Engineer: The target is a DUF1971 domain-containing protein from Pseudovibrio japonicus: MPLLDLKLPDGVVKYSTTKEFSEGSFPKALERDHSTKPGVWGVLCVTSGSVVFHDVKLNETREIQTGEKQVILPETLHSARASKDARFFVEFYSANQEQPKGAAEEGA

The starting antibody Fv, numbered sequentially along its heavy chain (HC) and light chain (LC), is: VH: EVQLVESGGGLVKPGGSLKLSCAASGFIYDSDPMSWVRQTPEKRLEWVAMIIEAFFLDYYPDSVKGRFTISRDNAKNTLYLQMSSLRSEDTAMYYCAREVNAEDKVYWGQGTLVTVSS VL: DIQMTQSPASQSASLGESVTITCLASQTINDDLAWYQQKPGKSPQLLIYAADNLEDGVPSRFSGSGSGTKFSFKISSLQAEDFVSYYCQQYYGTVYTFGGGTKLEIK

This is the structural model for those sequences.
Amino acid sequence: MPLLDLKLPDGVVKYSTTKEFSEGSFPKALERDHSTKPGVWGVLCVTSGSVVFHDVKLNETREIQTGEKQVILPETLHSARASKDARFFVEFYSANQEQPKGAAEEGA
Amino acid sequence: EVQLVESGGGLVKPGGSLKLSCAASGFIYDSDPMSWVRQTPEKRLEWVAMIIEAFFLDYYPDSVKGRFTISRDNAKNTLYLQMSSLRSEDTAMYYCAREVNAEDKVYWGQGTLVTVSS
Amino acid sequence: DIQMTQSPASQSASLGESVTITCLASQTINDDLAWYQQKPGKSPQLLIYAADNLEDGVPSRFSGSGSGTKFSFKISSLQAEDFVSYYCQQYYGTVYTFGGGTKLEIK
């Protein structure tokens, strides 16, 4: 299944948005394979430059261009590598009204 | 010039529990990786937990996985390490650390001592 | 976990001499290696990141080199304050690991 065809399931709602990252401000650990918690979807939003996203389970890679978005599946290993001129942020979605531990803006 | 101050160390019996705190001065983005690092009496350094709160990620080495839990309270600007099922080999000075990738810097606290002894 | 083998464990040297410390990684870590200094009773202090980049305020007598699995750290023209402990640390994986450390002693 192509990464471009991934969609958020019905009934999930956004509960968090990260700050905007550049290549230099993005945590280095997230440039390697990592996974999200159960029941948490992401949406990678590129506002400048590009980001190369890889999903391990699907064995799919996509370069996400300025103005494009990428759905991130829960629990699967994935990684992201930004171009030098990239600006991007991540939105998080869940069906559970209780917030996952570590939710940034609402858990403060 | 961020200051990190650990507290909550002390003497505890094997099998016991202890919760460490790390109070931060100044603002810390929830996307900044924060960690606990310990130094054993033999002077070995071991990274034992990392949290990237904005991404809901926490990481642990196998030696502590299932026994230690890292967390943050952003309202109190405080990082925690909940330790359970403590063993004598967990005896160490525990530091908190904050990575600021945009600055290529790592800020460390001064440490809090945990002694696990019968 | 990625293992870091640091050598030597201790080294004696005189003021004004140069010393080299090495770290070997059990797998490639590209250039994701840091060098720390630790003075007695203090927390570690970052000296070098990305194998060869000096942290702001670190004297130019400190240097690092290497990539992949083999890394070196050099102190030229040793000063009295340099006779403390040094550690390498990889940050390539999601679990960071340190070398065993090197205690530098004045002759």
């Amino acid at each position: 299944m192509p990464l471009l065809d991934l969609k958020l399931p019905d009934g999930v709602v956004k509960y968090s948005t990260t700050k905007e990252f550049s290549e230099g401000s993005f945590p280095k650990a997230l440039e390697r394979d990592h996974s999200t918690k159960p029941g948490v979807w992401g949406v990678l939003c590129v506002t400048s430059g590009s980001v190369v996203f890889h999903d391990v389970k699907l064995n799919e890679t996509r370069e996400i261009q300025t103005g494009e978005k990428q759905v991130i599946l829960p629990e699967t290993l994935h990684s992201a590598r930004a171009s030098k001129d990239a600006r991007f942020f991540v939105e998080f979605y869940s069906a559970n009204q209780e917030q996952p531990k570590g939710a940034a803006e609402e858990g403060a | 010039e961020v200051q990190l101050v650990e507290s909550g160390g002390g003497l505890v019996k094997p099998g016991g529990s202890l919760k460490l705190s790390c109070a931060a001065s100044g603002f810390i983005y929830d996307s900044d990786p924060m960690s606990w690092v310990r130094q054993t009496p033999e002077k070995r350094l071991e990274w034992v937990a990392m949290i990237i709160e904005a991404f809901f990620l926490d990481y642990y080495p196998d030696s502590v996985k299932g026994r230690f839990t890292i967390s943050r309270d952003n309202a109190k600007n405080t990082l925690y390490l909940q330790m359970s099922s403590l063993r004598s080999e967990d005896t160490a000075m525990y530091y908190c650390a904050r990575e600021v990738n945009a600055e290529d810097k790592v800020y460390w606290g001064q440490g809090t001592l945990v002694t696990v002894s019968s | 976990d990625i293992q870091m083998t640091q050598s030597p464990a201790s080294q004696s040297a005189s003021l004004g001499e140069s010393v080299t410390i090495t770290c070997l990684a059990s797998q490639t870590i590209n250039d994701d290696l840091a060098w720390y200094q630790q003075k007695p009773g203090k927390s570690p202090q970052l000296l070098i990141y990305a194998a060869d980049n000096l942290e702001d305020g670190v004297p130019s007598r400190f240097s690092g080199s290497g990539s992949g699995t083999k890394f070196s750290f050099k102190i030229s023209s040793l000063q009295a304050e340099d006779f403390v402990s040094y550690y390498c640390q990889q940050y390539y994986g999601t679990v960071y690991t340190f070398g065993g450390g090197t205690k530098l002693e004045i002759k």

Analyst: All structures and mutation effects here come from computer predictions, not measurements.

Engineer: What happens with HC S31N+A102S?

Analyst: It comes out far behind the starting design in the prediction. HC Ser31 originally rests against target Phe21, and HC Ala102 grazes target Gly24 and Ser25. The mutant cannot be placed reliably, so the cause is unclear.

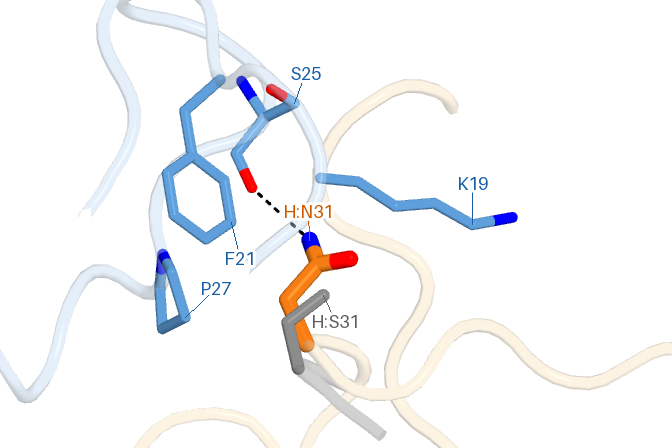
HC S31N near target Lys19, Phe21 and Pro27, with the old side chain gray, the new one orange and target residues blue. Dashes in these pictures mark polar contacts in a single prediction; the text follows the consensus of the predictions, so the two can differ.

Engineer: And HC F56L + LC T94H?

Analyst: That scores below the starting design. In CDR-H2, HC Leu56 keeps target Tyr15 but loses the phenylalanine's contacts with target Lys37 and Phe92. LC His94 gains a hydrogen bond to the target Ala29 backbone, but that may not offset losing the broad aromatic ring.

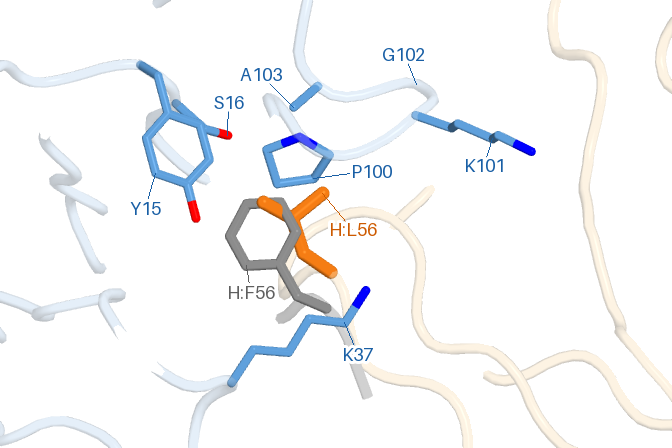
HC F56L with target Tyr15, Lys37, Pro100 and Ala103.

Engineer: What about HC F55G+D58S?

Analyst: The prediction is strongly deleterious, with no dependable binding arrangement. HC Phe55 had nestled among target Thr18, Phe21, Phe26, Leu30, Val90 and Phe92, while HC Asp58 only brushed target Lys37. Vacating that hydrophobic patch is the likelier cause, though the mutations are not separated.

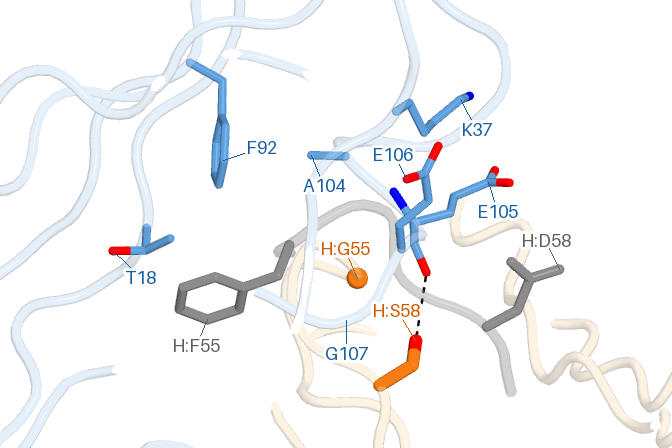
HC F55G+D58S with target Thr18, Lys37 and Phe92.

Engineer: How does HC E53Q+N101P fare?

Analyst: It comes out ahead in the prediction and becomes the best design so far. HC Gln53 stays peripheral. In CDR-H3, HC Pro101 trades asparagine's hydrogen bond to the target Phe26 backbone for packing along target Ser25, Phe26 and Pro27. A rigid ring may suit this surface, although removing the HC Glu53 charge could also contribute.

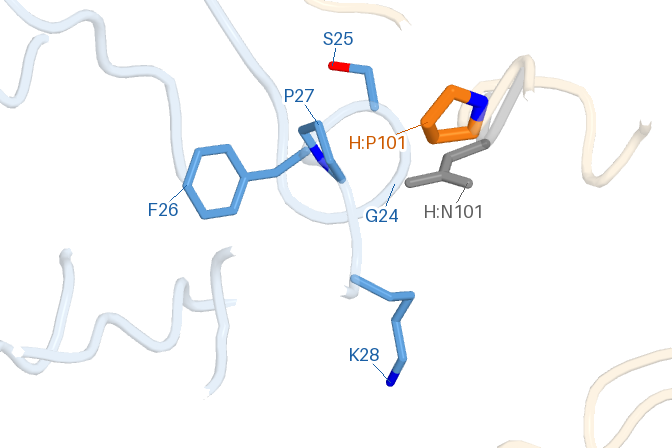
HC N101P with target Ser25, Phe26 and Pro27.

Engineer: What does HC F56H do?

Analyst: It is predicted to be neutral, so Phe56 stays. Histidine hydrogen-bonds to target Tyr15 but gives up contact with target Phe92 and a backbone hydrogen bond to target Lys37. The gains and losses may cancel.

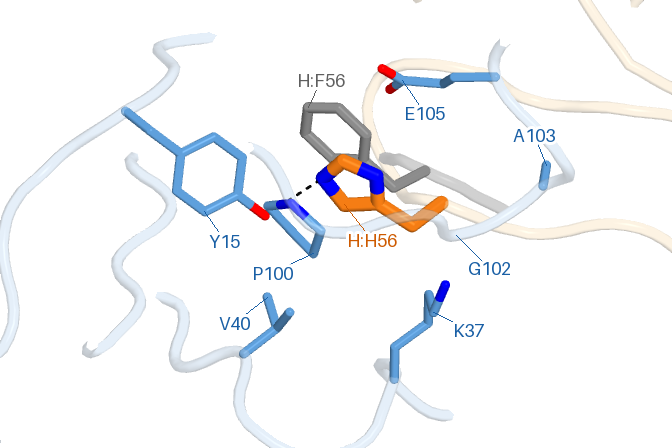
HC F56H with target Tyr15, Lys37 and Pro100.

Engineer: And HC S31V?

Analyst: This is expected to be a much weaker binder. Valine keeps serine's contact with target Phe21 and adds target Lys19, so the contacts don't explain it. Perhaps this CDR-H1 site needs a small residue.

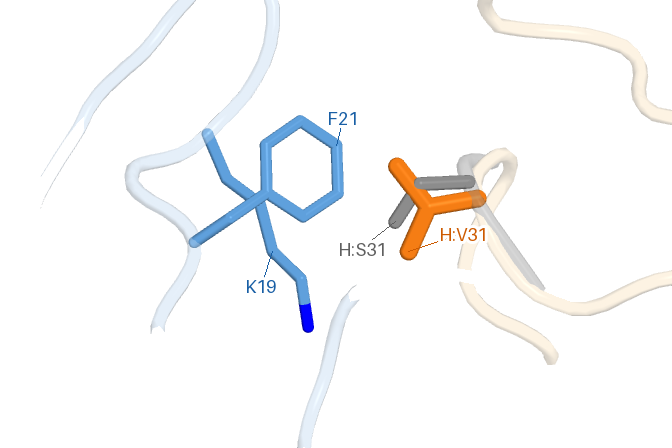
HC S31V with target Lys19 and Phe21.

Engineer: What comes of HC Y29E+Y59Q?

Analyst: The pair scores above the best design so far and is kept. HC Glu29 has less contact with target Lys19 than tyrosine did, though their charges are complementary. HC Gln59 skims target Asp33 as well as His34. Elsewhere, HC Met50 meets target Ala29 and HC Leu57 meets target His34, so the benefit may be indirect.

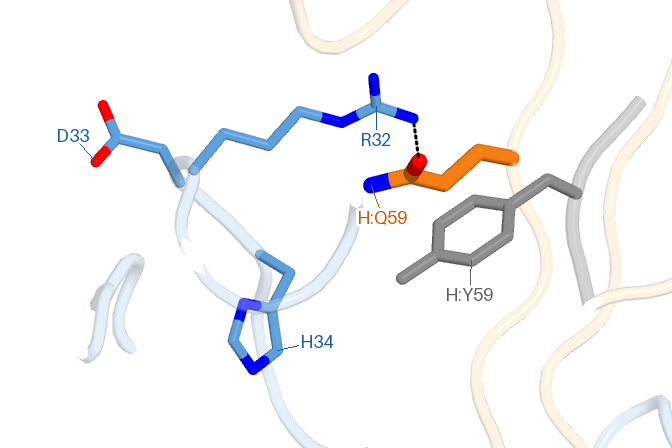
HC Y59Q with target Arg32, Asp33 and His34.

Engineer: What about HC S31I?

Analyst: It falls far behind in the prediction. Isoleucine reaches target Pro27 as well as Phe21, but HC Phe55 loses target Thr18. As with valine, extra bulk may disturb how the loops sit.

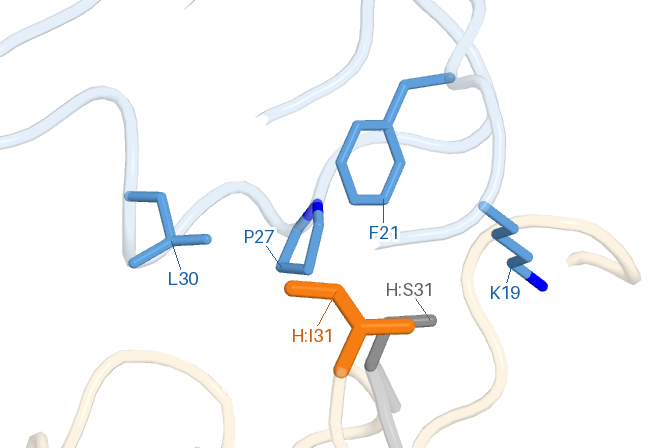
HC S31I with target Phe21 and Pro27.

Engineer: And LC T94A?

Analyst: It scores about level, and Thr94 stays. This CDR-L3 threonine only grazes target Arg32 and Asp33, and alanine still grazes Asp33, so little seems to be at stake.

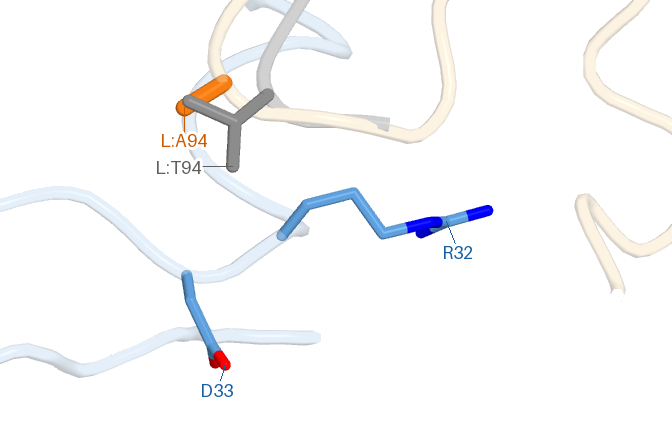
LC T94A with target Arg32 and Asp33.

Engineer: How about HC L57V?

Analyst: It is predicted to be beneficial and carries forward. Valine rests against target His34 as leucine did. Neighboring HC Phe56 loses target Ser16 but gains target Val40 and a backbone-to-backbone hydrogen bond with target Lys37. The shorter side chain may let CDR-H2 settle better.

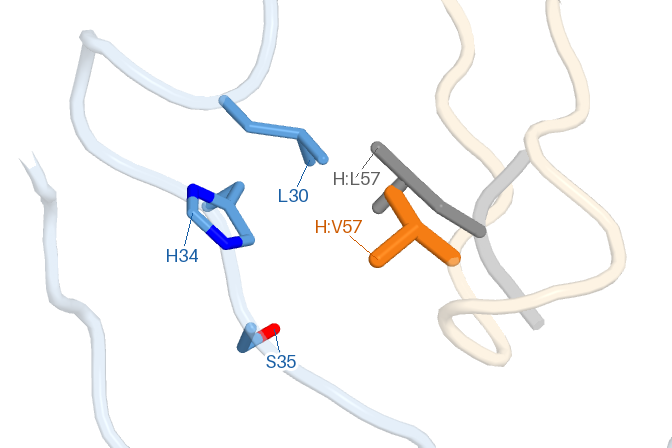
HC L57V with target Leu30, His34 and Ser35.

Engineer: What does HC F56Y give?

Analyst: The prediction is essentially unchanged, so Phe56 remains. Tyrosine preserves the contacts with target Tyr15, Val40 and Phe92 and the backbone bond to Lys37. It adds a hydrogen bond to target Ser16, which may only repay the cost of taking a hydroxyl out of water.

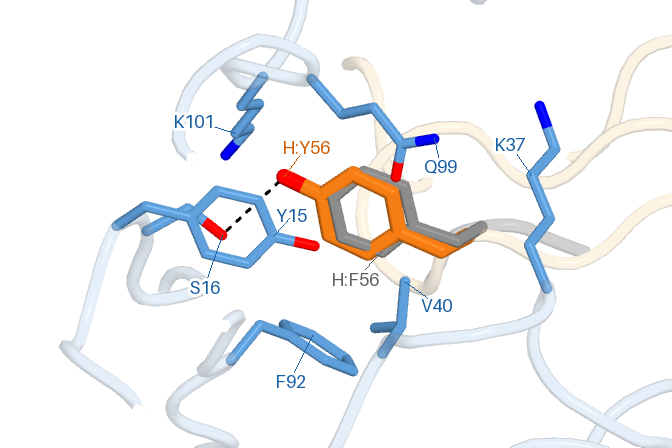
HC F56Y with target Tyr15, Ser16, Val40 and Phe92.

Engineer: And a round with HC Q53T+Q59H + LC Y92S+T94R?

Analyst: That is expected to be a weaker binder. HC Thr53 remains out of steady contact, and HC His59 no longer reaches target Asp33. LC Ser92 loses tyrosine's packing against target Arg32, LC Arg94 loses threonine's hydrogen bond to the target Asp33 backbone, and HC Phe56 loses its backbone bond to target Lys37. Any of these losses could matter.

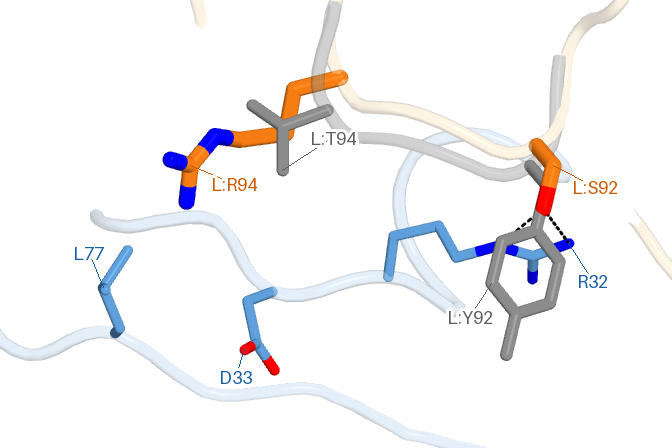
LC Y92S+T94R with target Arg32, Asp33 and Leu77.

Engineer: What about HC F56Y+D58E + LC G93S+Y96D?

Analyst: This set scores above the best design so far and replaces it. HC Tyr56 again bonds to target Ser16. The longer HC Glu58 keeps aspartate's salt bridge to target Lys37 and also lies against it. LC Ser93 gains a backbone hydrogen bond to target Arg32 as LC Tyr92 loses one. LC Asp96 forms a salt bridge with that arginine, whereas tyrosine just brushed target Ala29. Charge pairing plausibly helps; F56Y alone was neutral, and the others are not isolated.

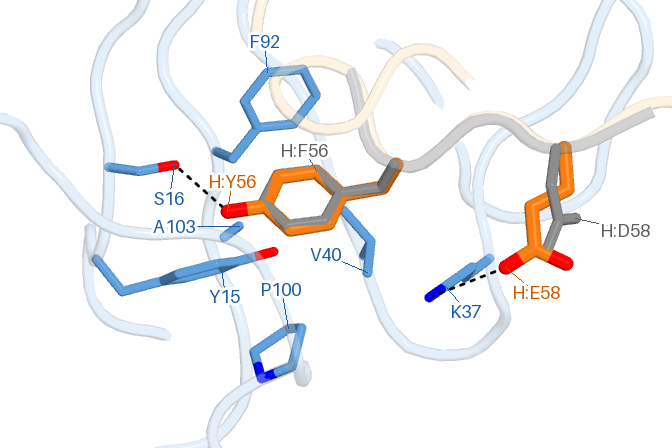
HC F56Y+D58E with target Tyr15, Ser16, Lys37 and Phe92.

Engineer: How does HC S31N + LC T94I compare?

Analyst: It scores far below. HC Asn31 still touches target Phe21, while LC Ile94 swaps the hydrogen bond to target Asp33 for contact with target His34. The LC Asp96 salt bridge to target Arg32 also disappears. The result fits a size limit at HC position 31, but Ile94 may share the blame.

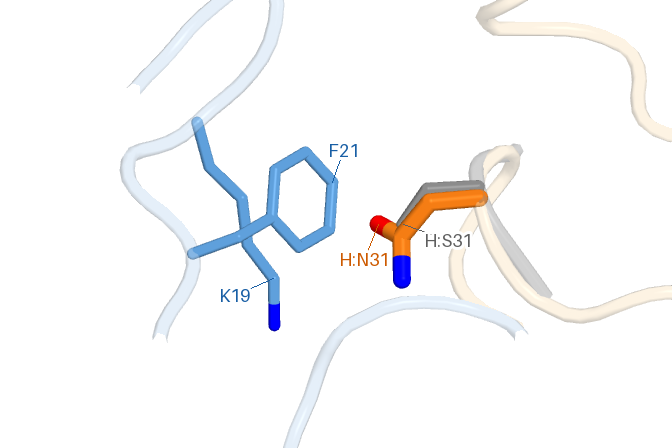
HC S31N with target Lys19 and Phe21.

Engineer: And HC F27N+P33G+Q53S + LC D96A?

Analyst: Together they are predicted to be strongly deleterious. HC position 27 has no steady target contact either way. HC Gly33 loses target Pro27, HC Ser53 loses target Gly102, and LC Ala96 cannot pair with target Arg32. Glycine may also loosen CDR-H1.

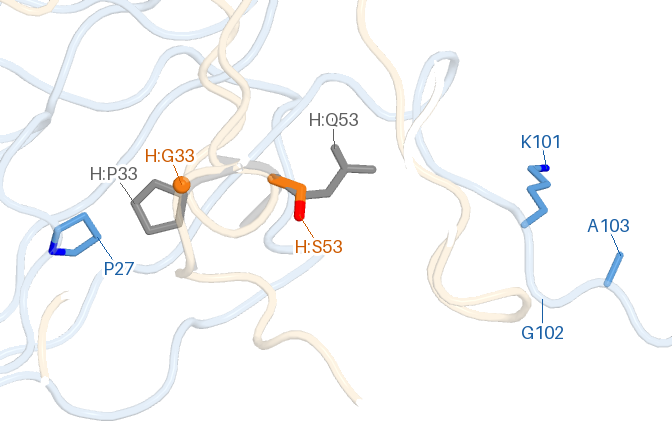
HC P33G+Q53S with target Pro27 and Gly102.

Engineer: What about HC F27Y+V57I?

Analyst: It comes out behind in the prediction. HC Tyr27 makes no steady contact, and HC Ile57 meets target His34 as valine did. However, HC Ile52 loses target Pro27, and HC Gln59 loses its hydrogen bond to the target Asp33 backbone. Like leucine, isoleucine may be too large here, though Tyr27 could contribute.

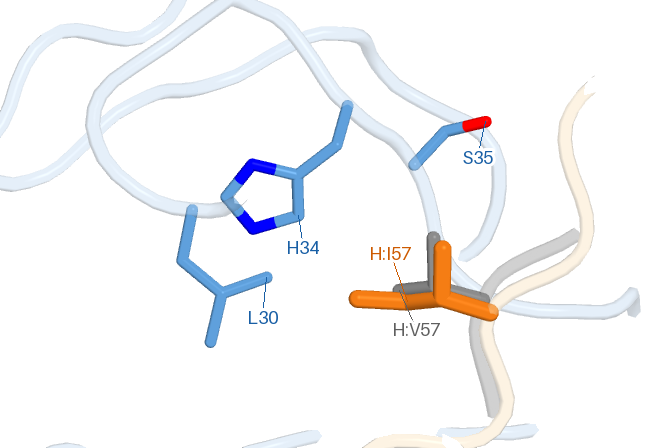
HC V57I with target Leu30, His34 and Ser35.

Engineer: And HC I52W+Q53H?

Analyst: A much weaker binder is expected, and its position on the target is uncertain. HC Ile52 had fitted against target Pro27 and Leu30, and HC Gln53 against target Gly102. Tryptophan may be too bulky, but histidine's part is unknown.

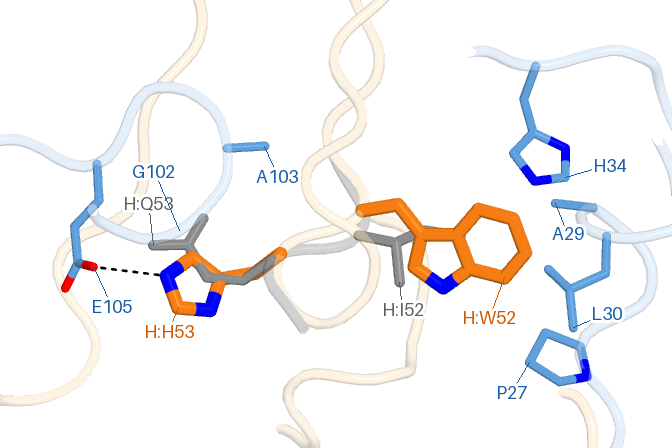
HC I52W+Q53H with target Pro27, Leu30 and Gly102.

Engineer: Which design is best overall?

Analyst: The one carrying HC Y29E+E53Q+F56Y+L57V+D58E+Y59Q+N101P + LC G93S+Y96D, which scores far above the start with a confidently predicted interface: VH: EVQLVESGGGLVKPGGSLKLSCAASGFIEDSDPMSWVRQTPEKRLEWVAMIIQAFYVEQYPDSVKGRFTISRDNAKNTLYLQMSSLRSEDTAMYYCAREVPAEDKVYWGQGTLVTVSS VL: DIQMTQSPASQSASLGESVTITCLASQTINDDLAWYQQKPGKSPQLLIYAADNLEDGVPSRFSGSGSGTKFSFKISSLQAEDFVSYYCQQYYSTVDTFGGGTKLEIK

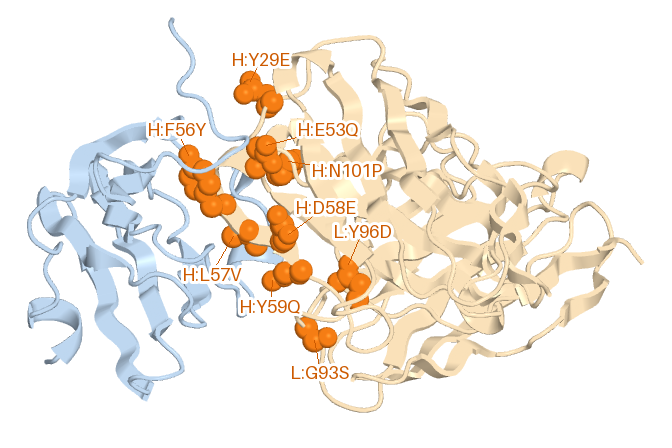
The final complex, with the target pale blue, the binder pale orange and side chains that differ from the start as orange spheres.

Engineer: What does this target want from a binder?

Analyst: The predictions favor a hydrophobic center built on CDR-H2. HC Phe55 fills the patch around target Phe21, Phe26 and Phe92, HC Ile52 covers target Pro27 and Leu30, and HC position 56 takes an aromatic ring beside target Tyr15. Compact residues suit the surroundings: HC Ser31 at target Phe21, HC Val57 at target His34, and HC Pro33 and Pro101 at target Pro27.

They also favor acidic partners for the target's basic residues: HC Glu58 for Lys37, LC Asp32 for Lys28 and LC Asp96 for Arg32. HC Gln59 and LC Thr94 add hydrogen bonds to the target Asp33 backbone.

The clearest thing to avoid is enlarging HC Ser31. On evidence from combined mutations, the predictions also disfavor added bulk at HC position 52, removing the rings at HC positions 55 and 56, and giving up the polar contacts with target Arg32 and Asp33.